Researcher: The target is a phage major structural protein: MIKITSPEQELYDYFYAFSQSSGYKTYDHLPMQQENAPYPFVIVGNIQVVPIATKTSLNGNVLITIDIWGDKKQRFTVSDMAERFFRAAIGQVLTDDYRFYGRVEDQSKEFTQDQSVPDTVLNRATLILNLNIL

The starting nanobody, numbered sequentially along its chain, is: QLQLVESGGGLVQAGGSMRLSCAASGTSSVKPNGWHRQAPGKQRELVARIIIVFTHSDDSVKGRFTISRDNTKNTVYLQMNSLKVEDTAVYYCAATKRYTAADSDGGPGYWGQGTQVTVSS

Folding the sequences together gives this model.
């Protein structure tokens, strides 16, 4: 019997592969200091599934958190990377077994500066990508 | 249990072309998605991979090798053009877990037996 991957797992894989194919150093966790993660890098993070029942089907939305980190010189780079993720979540997204649709108004991106490391300014973008399972 | 079976290898003259195929059998959600190669005395190295619609190829084969997949046959292909003697190796079909993290612990979890490709001058 053939096992079917869940829609949220396939969508996670999609954005992870999208990130890697874009040439970005990509992680599923915040890299430990010992990993010497090079800036800029991307974290494809938490998955949340919000089920929605309708009269005709049982559908849902998948929310994926993307974090992008850059050093003090990479403010534009981080912004450009965030825009690419944002745009990739709009419209139809196809995976091996599923179809998704992202509305522009359902996506969010936020830019912040992080100074939690002494004498260091880091540029951070956080995206919540929200796609409906078709 | 997943089994990966490579085919299409053999002897070819430099400058020639060859297509490798890898079919998966068994009951697993893990699909074939990559090709690696191992030349004599060298470590096995990634040649190309495909995840969903996203492809990556090693710089040494970029522009010459193309990976593709037929999901209806659960088969992955490697089209090899402009072959060079240094492409001589055993080529292995691979399948990796879909969300395996970055290179630190993420190698393919499944391998085929390999098919020999020999490029003669």
């Amino acid at each position: 019997m053939i096992k079917i991957t869940s829609p949220e797992q396939e969508l996670y894989d999609y954005f992870y592969a999208f990130s890697q194919s874009s040439g970005y150093k990509t992680y599923d966790h915040l890299p430990m200091q010992q990993e010497n993660a090079p800036y800029p890098f991307v974290i494809v993070g938490n998955i949340q599934v919000v089920p929605i029942a309708t009269k005709t089907s049982l559908n849902g939305n998948v929310l994926i958190t993307i974090d992008i980190w850059g050093d003090k010189k990479q403010r534009f780079t981080v912004s450009d990377m965030a825009e690419r993720f944002f745009r990739a979540a709009i419209g139809q997204v196809l995976t091996d077994d599923y179809r998704f649709y992202g509305r522009v108004e359902d996506q969010s991106k936020e830019f912040t500066q992080d100074q939690s490391v002494p004498d260091t300014v880091l540029n951070r973008a956080t995206l919540i990508l929200n796609l409906n399972i078709l | 249990q997943l089994q990966l079976v490579e085919s299409g290898g053999g002897l070819v003259q430099a400058g020639g072309s060859m297509r490798l195929s890898c079919a998966a059998s068994g009951t697993s959600s893990v699909k074939p998605n990559g090709w690696h190669r191992q030349a004599p005395g060298k470590q096995r190295e990634l040649v190309a991979r495909i995840i969903i619609v996203f492809t990556h190829s090693d710089d040494s084969v970029k522009g010459r090798f193309t990976i593709s997949r037929d999901n209806t046959k659960n088969t992955v292909y490697l089209q090899m053009n402009s072959l060079k003697v240094e492409d001589t190796a055993v080529y292995y079909c691979a399948a990796t877990k879909r969300y395996t993290a970055a290179d630190s612990d993420g190698g393919p979890g499944y391998w085929g037996q390999g098919t020999q490709v020999t490029v003669s001058s």

Modeller: Every structure and binding outcome here is a computer prediction rather than a measurement.

Researcher: What comes of changing the binder's tyrosine 99 to arginine and alanine 101 to leucine, in CDR3? Tyr99 makes a backbone hydrogen bond to target Asp13; Ala101 grazes target Tyr16 and Asp28.

Modeller: Predicted binding is much stronger, and this variant becomes the template. In a shifted pose, Arg99 meets target Asp13 and forms a salt bridge with Asp96, which binder Arg69 releases. Leu101 packs against target Ala17, Gln20 and Ser21, and both its backbone and binder Thr100 hydrogen-bond to Gln20. Charge pairing and fuller helix coverage may both help.

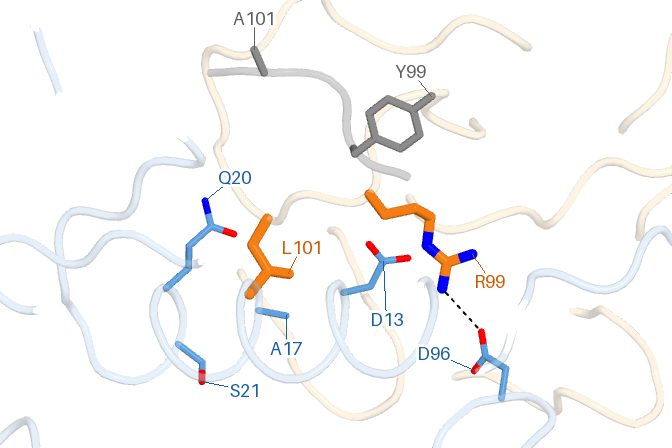
Tyrosine 99 to arginine and alanine 101 to leucine, old side chains gray and new orange, with target Asp13, Gln20 and Asp96 in blue. Here and below, any dashes link polar atoms that lie close in one sampled model; the text follows the consensus of the predictions, so the two can differ.

Researcher: And serine 29 to phenylalanine, histidine 56 to tyrosine and threonine 100 to serine? Ser29 touches target Lys3, His56 has no lasting partner, and Thr100 bonds to target Gln20.

Modeller: Together they are predicted to destabilize the complex. Phe29 rests on target Ile2 and Ile4, Tyr56 stays free, and Ser100 keeps the bond, leaving no obvious cause.

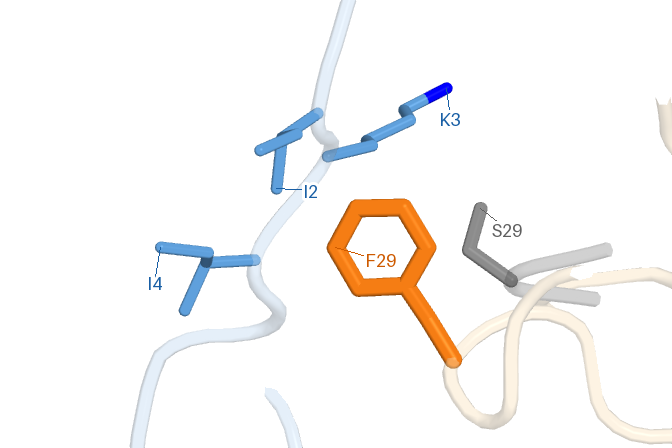
Serine 29 to phenylalanine, beside target Ile2, Lys3 and Ile4.

Researcher: What about serine 29 to valine and lysine 31 to asparagine, in CDR1? Lys31 forms salt bridges with target Glu10 and Asp97.

Modeller: Predicted binding is far weaker. Val29 only brushes target Lys3, and Asn31 target Asp96. Losing the positive charge probably outweighs new contacts from binder Arg69 and Lys73 to Asp96.

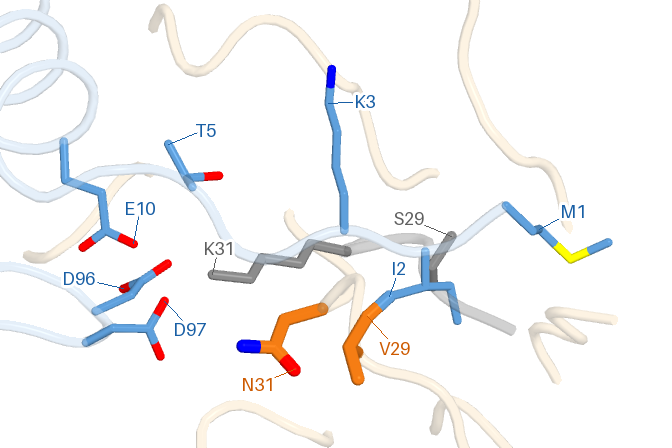
Serine 29 to valine and lysine 31 to asparagine, near target Lys3, Glu10 and Asp97.

Researcher: Serine 28 to lysine with phenylalanine 54 to leucine? Ser28 skims target Met1; Phe54, in CDR2, covers target Tyr14, Ala17, Phe18 and Ser21.

Modeller: That is predicted to be very damaging, and no reliable pose emerges. Leucine may be too small for this aromatic patch, though Lys28 could contribute.

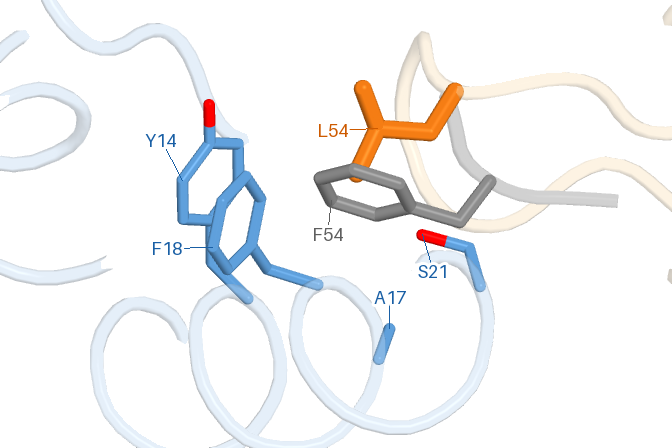
Phenylalanine 54 to leucine, with target Tyr14, Ala17, Phe18 and Ser21.

Researcher: Lysine 31 to arginine and arginine 98 to serine? Lys31 pairs with target Glu10 and Asp97, Arg98 with target Asp28.

Modeller: Predicted binding is much weaker, with the binder's placement uncertain. Position 31 keeps its charge, so losing Arg98's salt bridge seems the likelier cause.

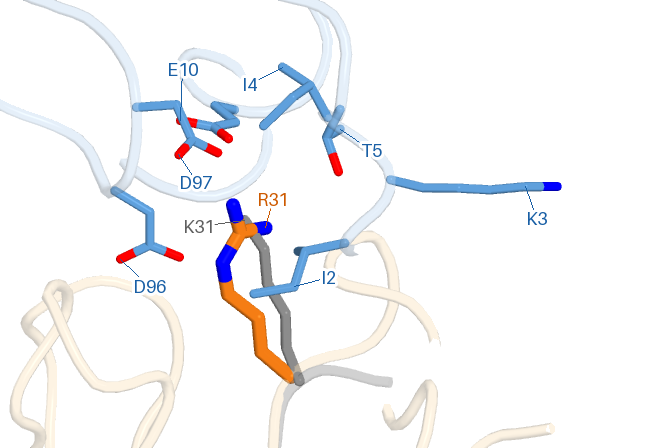
Lysine 31 to arginine, near target Glu10, Asp96 and Asp97.

Researcher: How about serine 28 to alanine, beside target Met1, and leucine 101 to phenylalanine, against target Ala17, Gln20 and Ser21?

Modeller: They are predicted to destabilize the complex severely, leaving no trustworthy pose. A ring may not fit where leucine meets the helix.

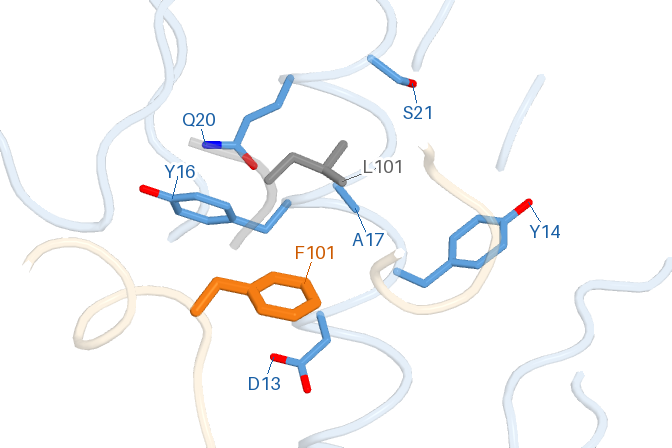
Leucine 101 to phenylalanine, with target Ala17, Gln20 and Ser21.

Researcher: Serine 29 to phenylalanine with aspartate 105 to valine? Ser29 meets target Lys3; Asp105 makes no consistent contact.

Modeller: Predicted binding is weaker. Phe29 still touches Lys3 and Val105 remains unengaged, so the contacts don't explain it.

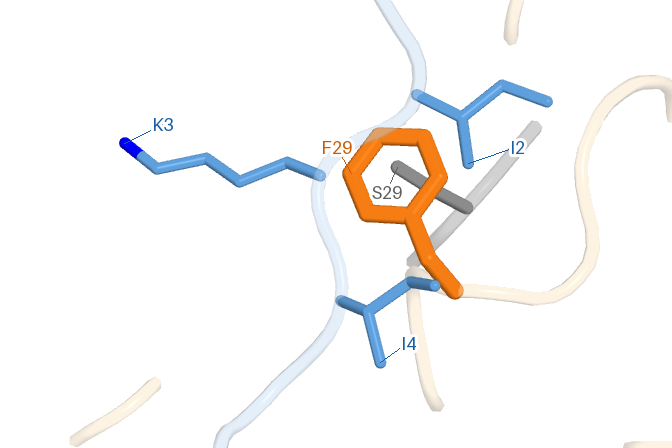
Serine 29 to phenylalanine, near target Ile2, Lys3 and Ile4.

Researcher: In CDR2, isoleucine 51 to leucine and isoleucine 52 to leucine? Ile51 sits on target Ala17, Ile52 on target Tyr14 and Thr95.

Modeller: The pair is predicted to be highly damaging. No dependable pose remains despite similar hydrophobicity, suggesting that branching matters at one or both positions.

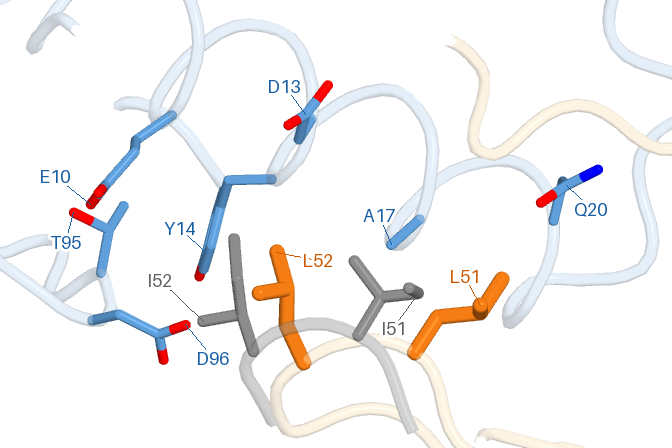
Isoleucines 51 and 52 to leucine, with target Tyr14, Ala17 and Thr95.

Researcher: Leucine 101 to histidine and alanine 102 to methionine? Leu101 lies against the target helix, whose Gln20 Ala102 just reaches.

Modeller: Predicted binding is far weaker, and the pose is unresolved. Histidine's polar ring may replace leucine poorly, but Met102's effect cannot be separated.

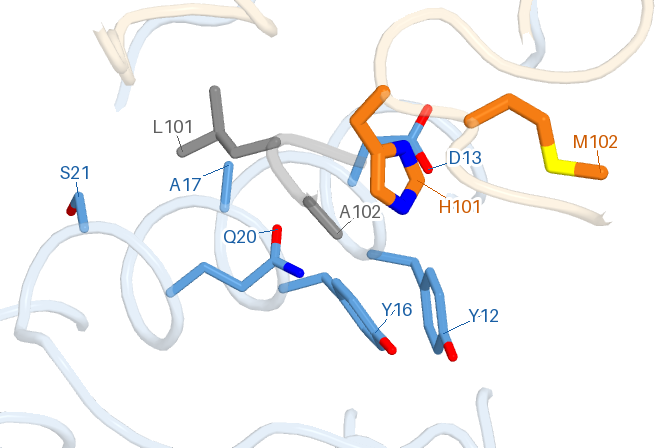
Leucine 101 to histidine and alanine 102 to methionine, near target Ala17 and Gln20.

Researcher: Phenylalanine 54 to arginine and leucine 101 to tyrosine? Both existing residues contact target Ala17 and Ser21.

Modeller: This is predicted to destabilize the complex greatly, with no convincing placement. Charge on a hydrophobic patch, another ring at 101, or both could be responsible.

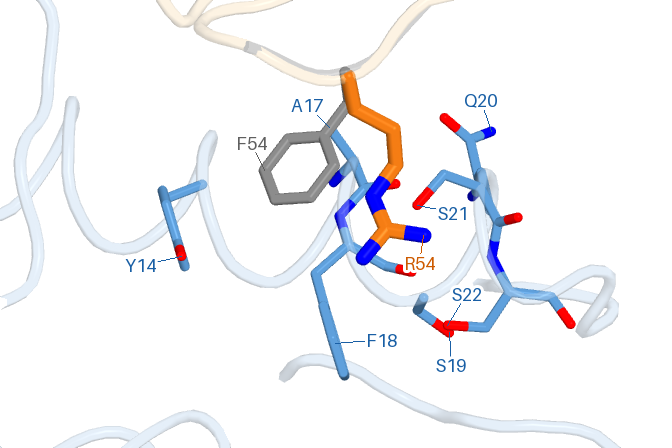
Phenylalanine 54 to arginine, with target Tyr14, Ala17, Phe18 and Ser21.

Researcher: Serine 29 to phenylalanine, valine 30 to leucine and alanine 102 to phenylalanine? Ser29 touches target Lys3, Val30 lacks a regular partner, and Ala102 grazes target Gln20.

Modeller: These are predicted to stabilize the complex, and all three enter the template. Phe102 packs against Gln20, Phe29 skims target Lys3 and Ile4, and Leu30 stays free. Binder Asn71 gains a hydrogen bond to target Asp96. Covering Gln20 plausibly helps, since earlier Phe29 variants lose ground, but no change is isolated.

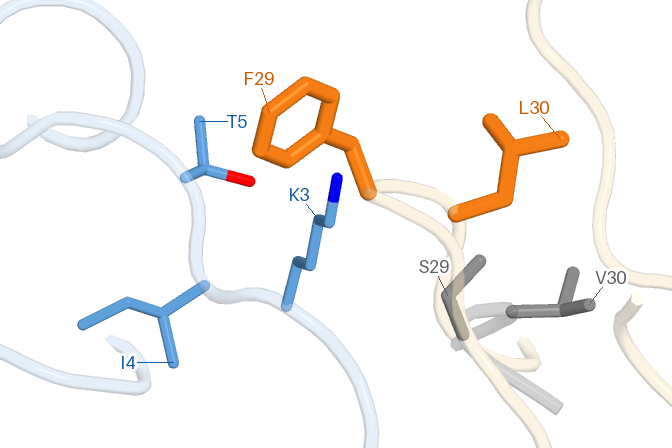
Serine 29 to phenylalanine and valine 30 to leucine, beside target Lys3, Ile4 and Thr5.

Researcher: Lysine 31 to tyrosine, threonine 100 to isoleucine and phenylalanine 102 to serine? These currently contact target Asp97, Tyr16 and Gln20, respectively.

Modeller: Predicted binding is much weaker. The pose moves: Tyr31 meets target Lys3, Ile100 meets target Asp13 and Tyr16, and Ser102 disengages. Binder Ile51 and Leu101 also lose packing. The missing salt bridge and reduced helix coverage probably both matter.

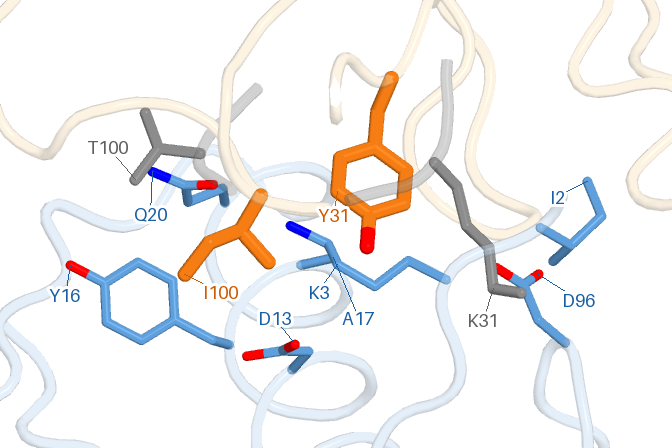
Lysine 31 to tyrosine and threonine 100 to isoleucine, with target Lys3, Asp13 and Tyr16.

Researcher: What of isoleucine 51 to leucine, on target Ala17, and phenylalanine 102 to tryptophan, on target Gln20?

Modeller: They are predicted to be very damaging, yielding no credible pose. Leu51 again accompanies a large loss, hinting at a shape requirement, though tryptophan may also be too bulky.

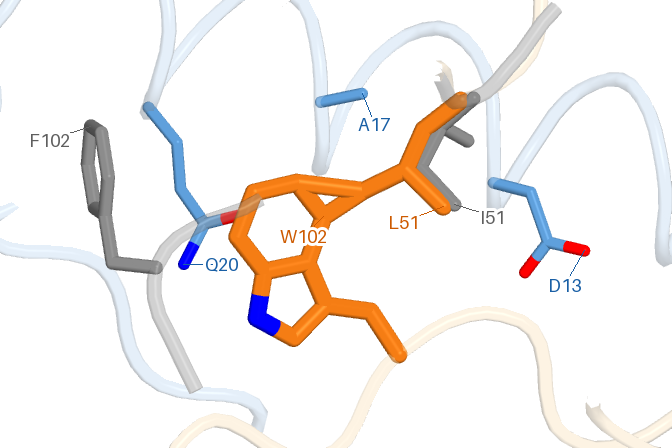
Isoleucine 51 to leucine and phenylalanine 102 to tryptophan, near target Ala17 and Gln20.

Researcher: Phenylalanine 29 to tyrosine, isoleucine 52 to valine and phenylalanine 102 to leucine? Phe29 brushes target Lys3 and Ile4; Ile52 touches target Asp13, Tyr14 and Thr95; Phe102 covers target Gln20.

Modeller: Predicted binding is weaker. Tyr29 leans on Lys3, and Leu102 holds Gln20, adding a backbone hydrogen bond, but Val52 loses Asp13. The smaller side chains may fill the interface less well.

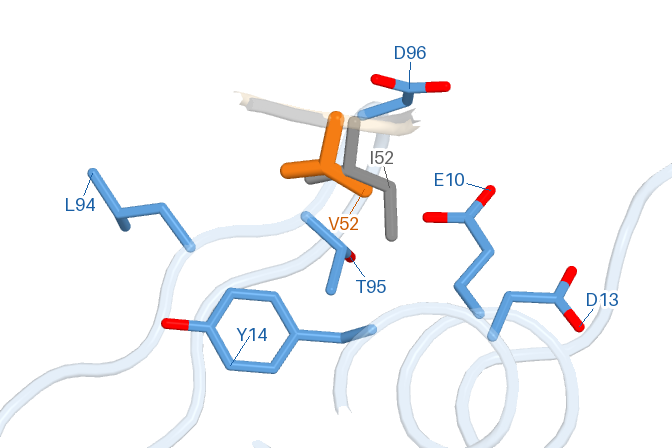
Isoleucine 52 to valine, with target Asp13, Tyr14 and Thr95.

Researcher: Lysine 31 to arginine and glycine 109 to aspartate? Lys31 pairs with target Asp97; Gly109, in CDR3, has no persistent contact.

Modeller: This variant is predicted to be advantageous and becomes the template. Arg31 bridges target Asp96 and Asp97, binder Arg69 replaces Asn71 at Asp96, and Asp109 stays unengaged. Arginine's broad charged group may suit the adjacent acids, although Asp109 could act indirectly.

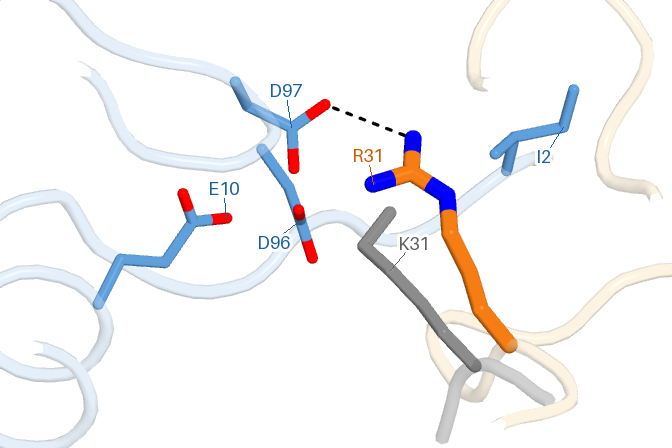
Lysine 31 to arginine, beside target Glu10, Asp96 and Asp97.

Researcher: Arginine 99 to methionine and leucine 101 to tyrosine? Arg99 hydrogen-bonds to target Thr5 and pairs with Asp13; Leu101 rests on target Ala17, Gln20 and Ser21.

Modeller: Predicted binding is far weaker. Met99 merely grazes target Asp13 and Gln20, and Tyr101 loses hold. Binder Arg98 and Phe102 give up their salt bridge and packing, respectively. Lost charge and added bulk may together dislodge CDR3.

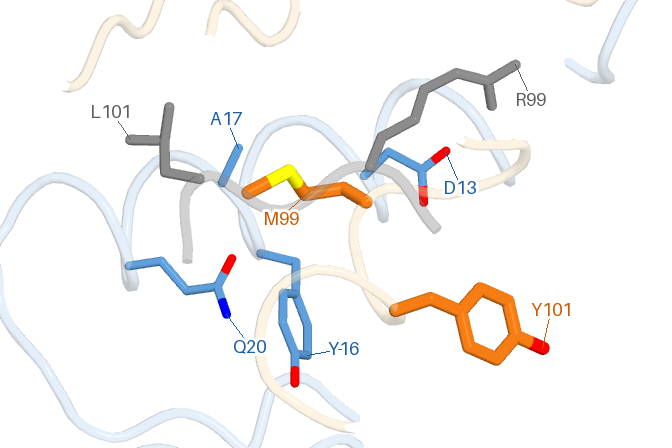
Arginine 99 to methionine and leucine 101 to tyrosine, with target Asp13, Ala17 and Gln20.

Researcher: Which design is best overall?

Modeller: The template carrying Phe29, Leu30, Arg31, Arg99, Leu101, Phe102 and Asp109. Its predicted binding is much stronger than the starting nanobody's, with moderate confidence in the interface: QLQLVESGGGLVQAGGSMRLSCAASGTSFLRPNGWHRQAPGKQRELVARIIIVFTHSDDSVKGRFTISRDNTKNTVYLQMNSLKVEDTAVYYCAATKRRTLFDSDGGPDYWGQGTQVTVSS

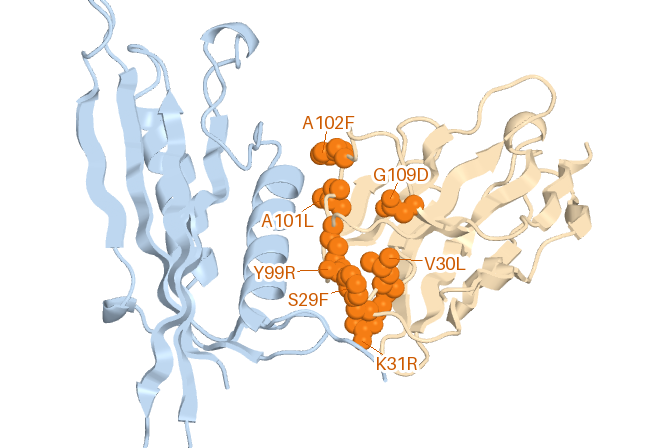
The final complex, target pale blue and binder pale orange, with changed side chains as orange spheres.

Researcher: What does this target want from a binder?

Modeller: The predictions favor positive charges around a hydrophobic center. Binder Arg31 and framework Arg69 serve the target's Asp96–Asp97 loop, while Arg98 and Arg99 pair with target Asp28 and Asp13. Along the target helix from Tyr14 to Ser21, they favor binder isoleucines at 51 and 52, leucine at 101, and phenylalanines at 54 and 102.

They argue against removing charge at 31, 98 or 99, putting rings at 101, or reshaping the CDR2 hydrophobic residues, even conservatively. Because every variant combines changes, each preference remains an inference.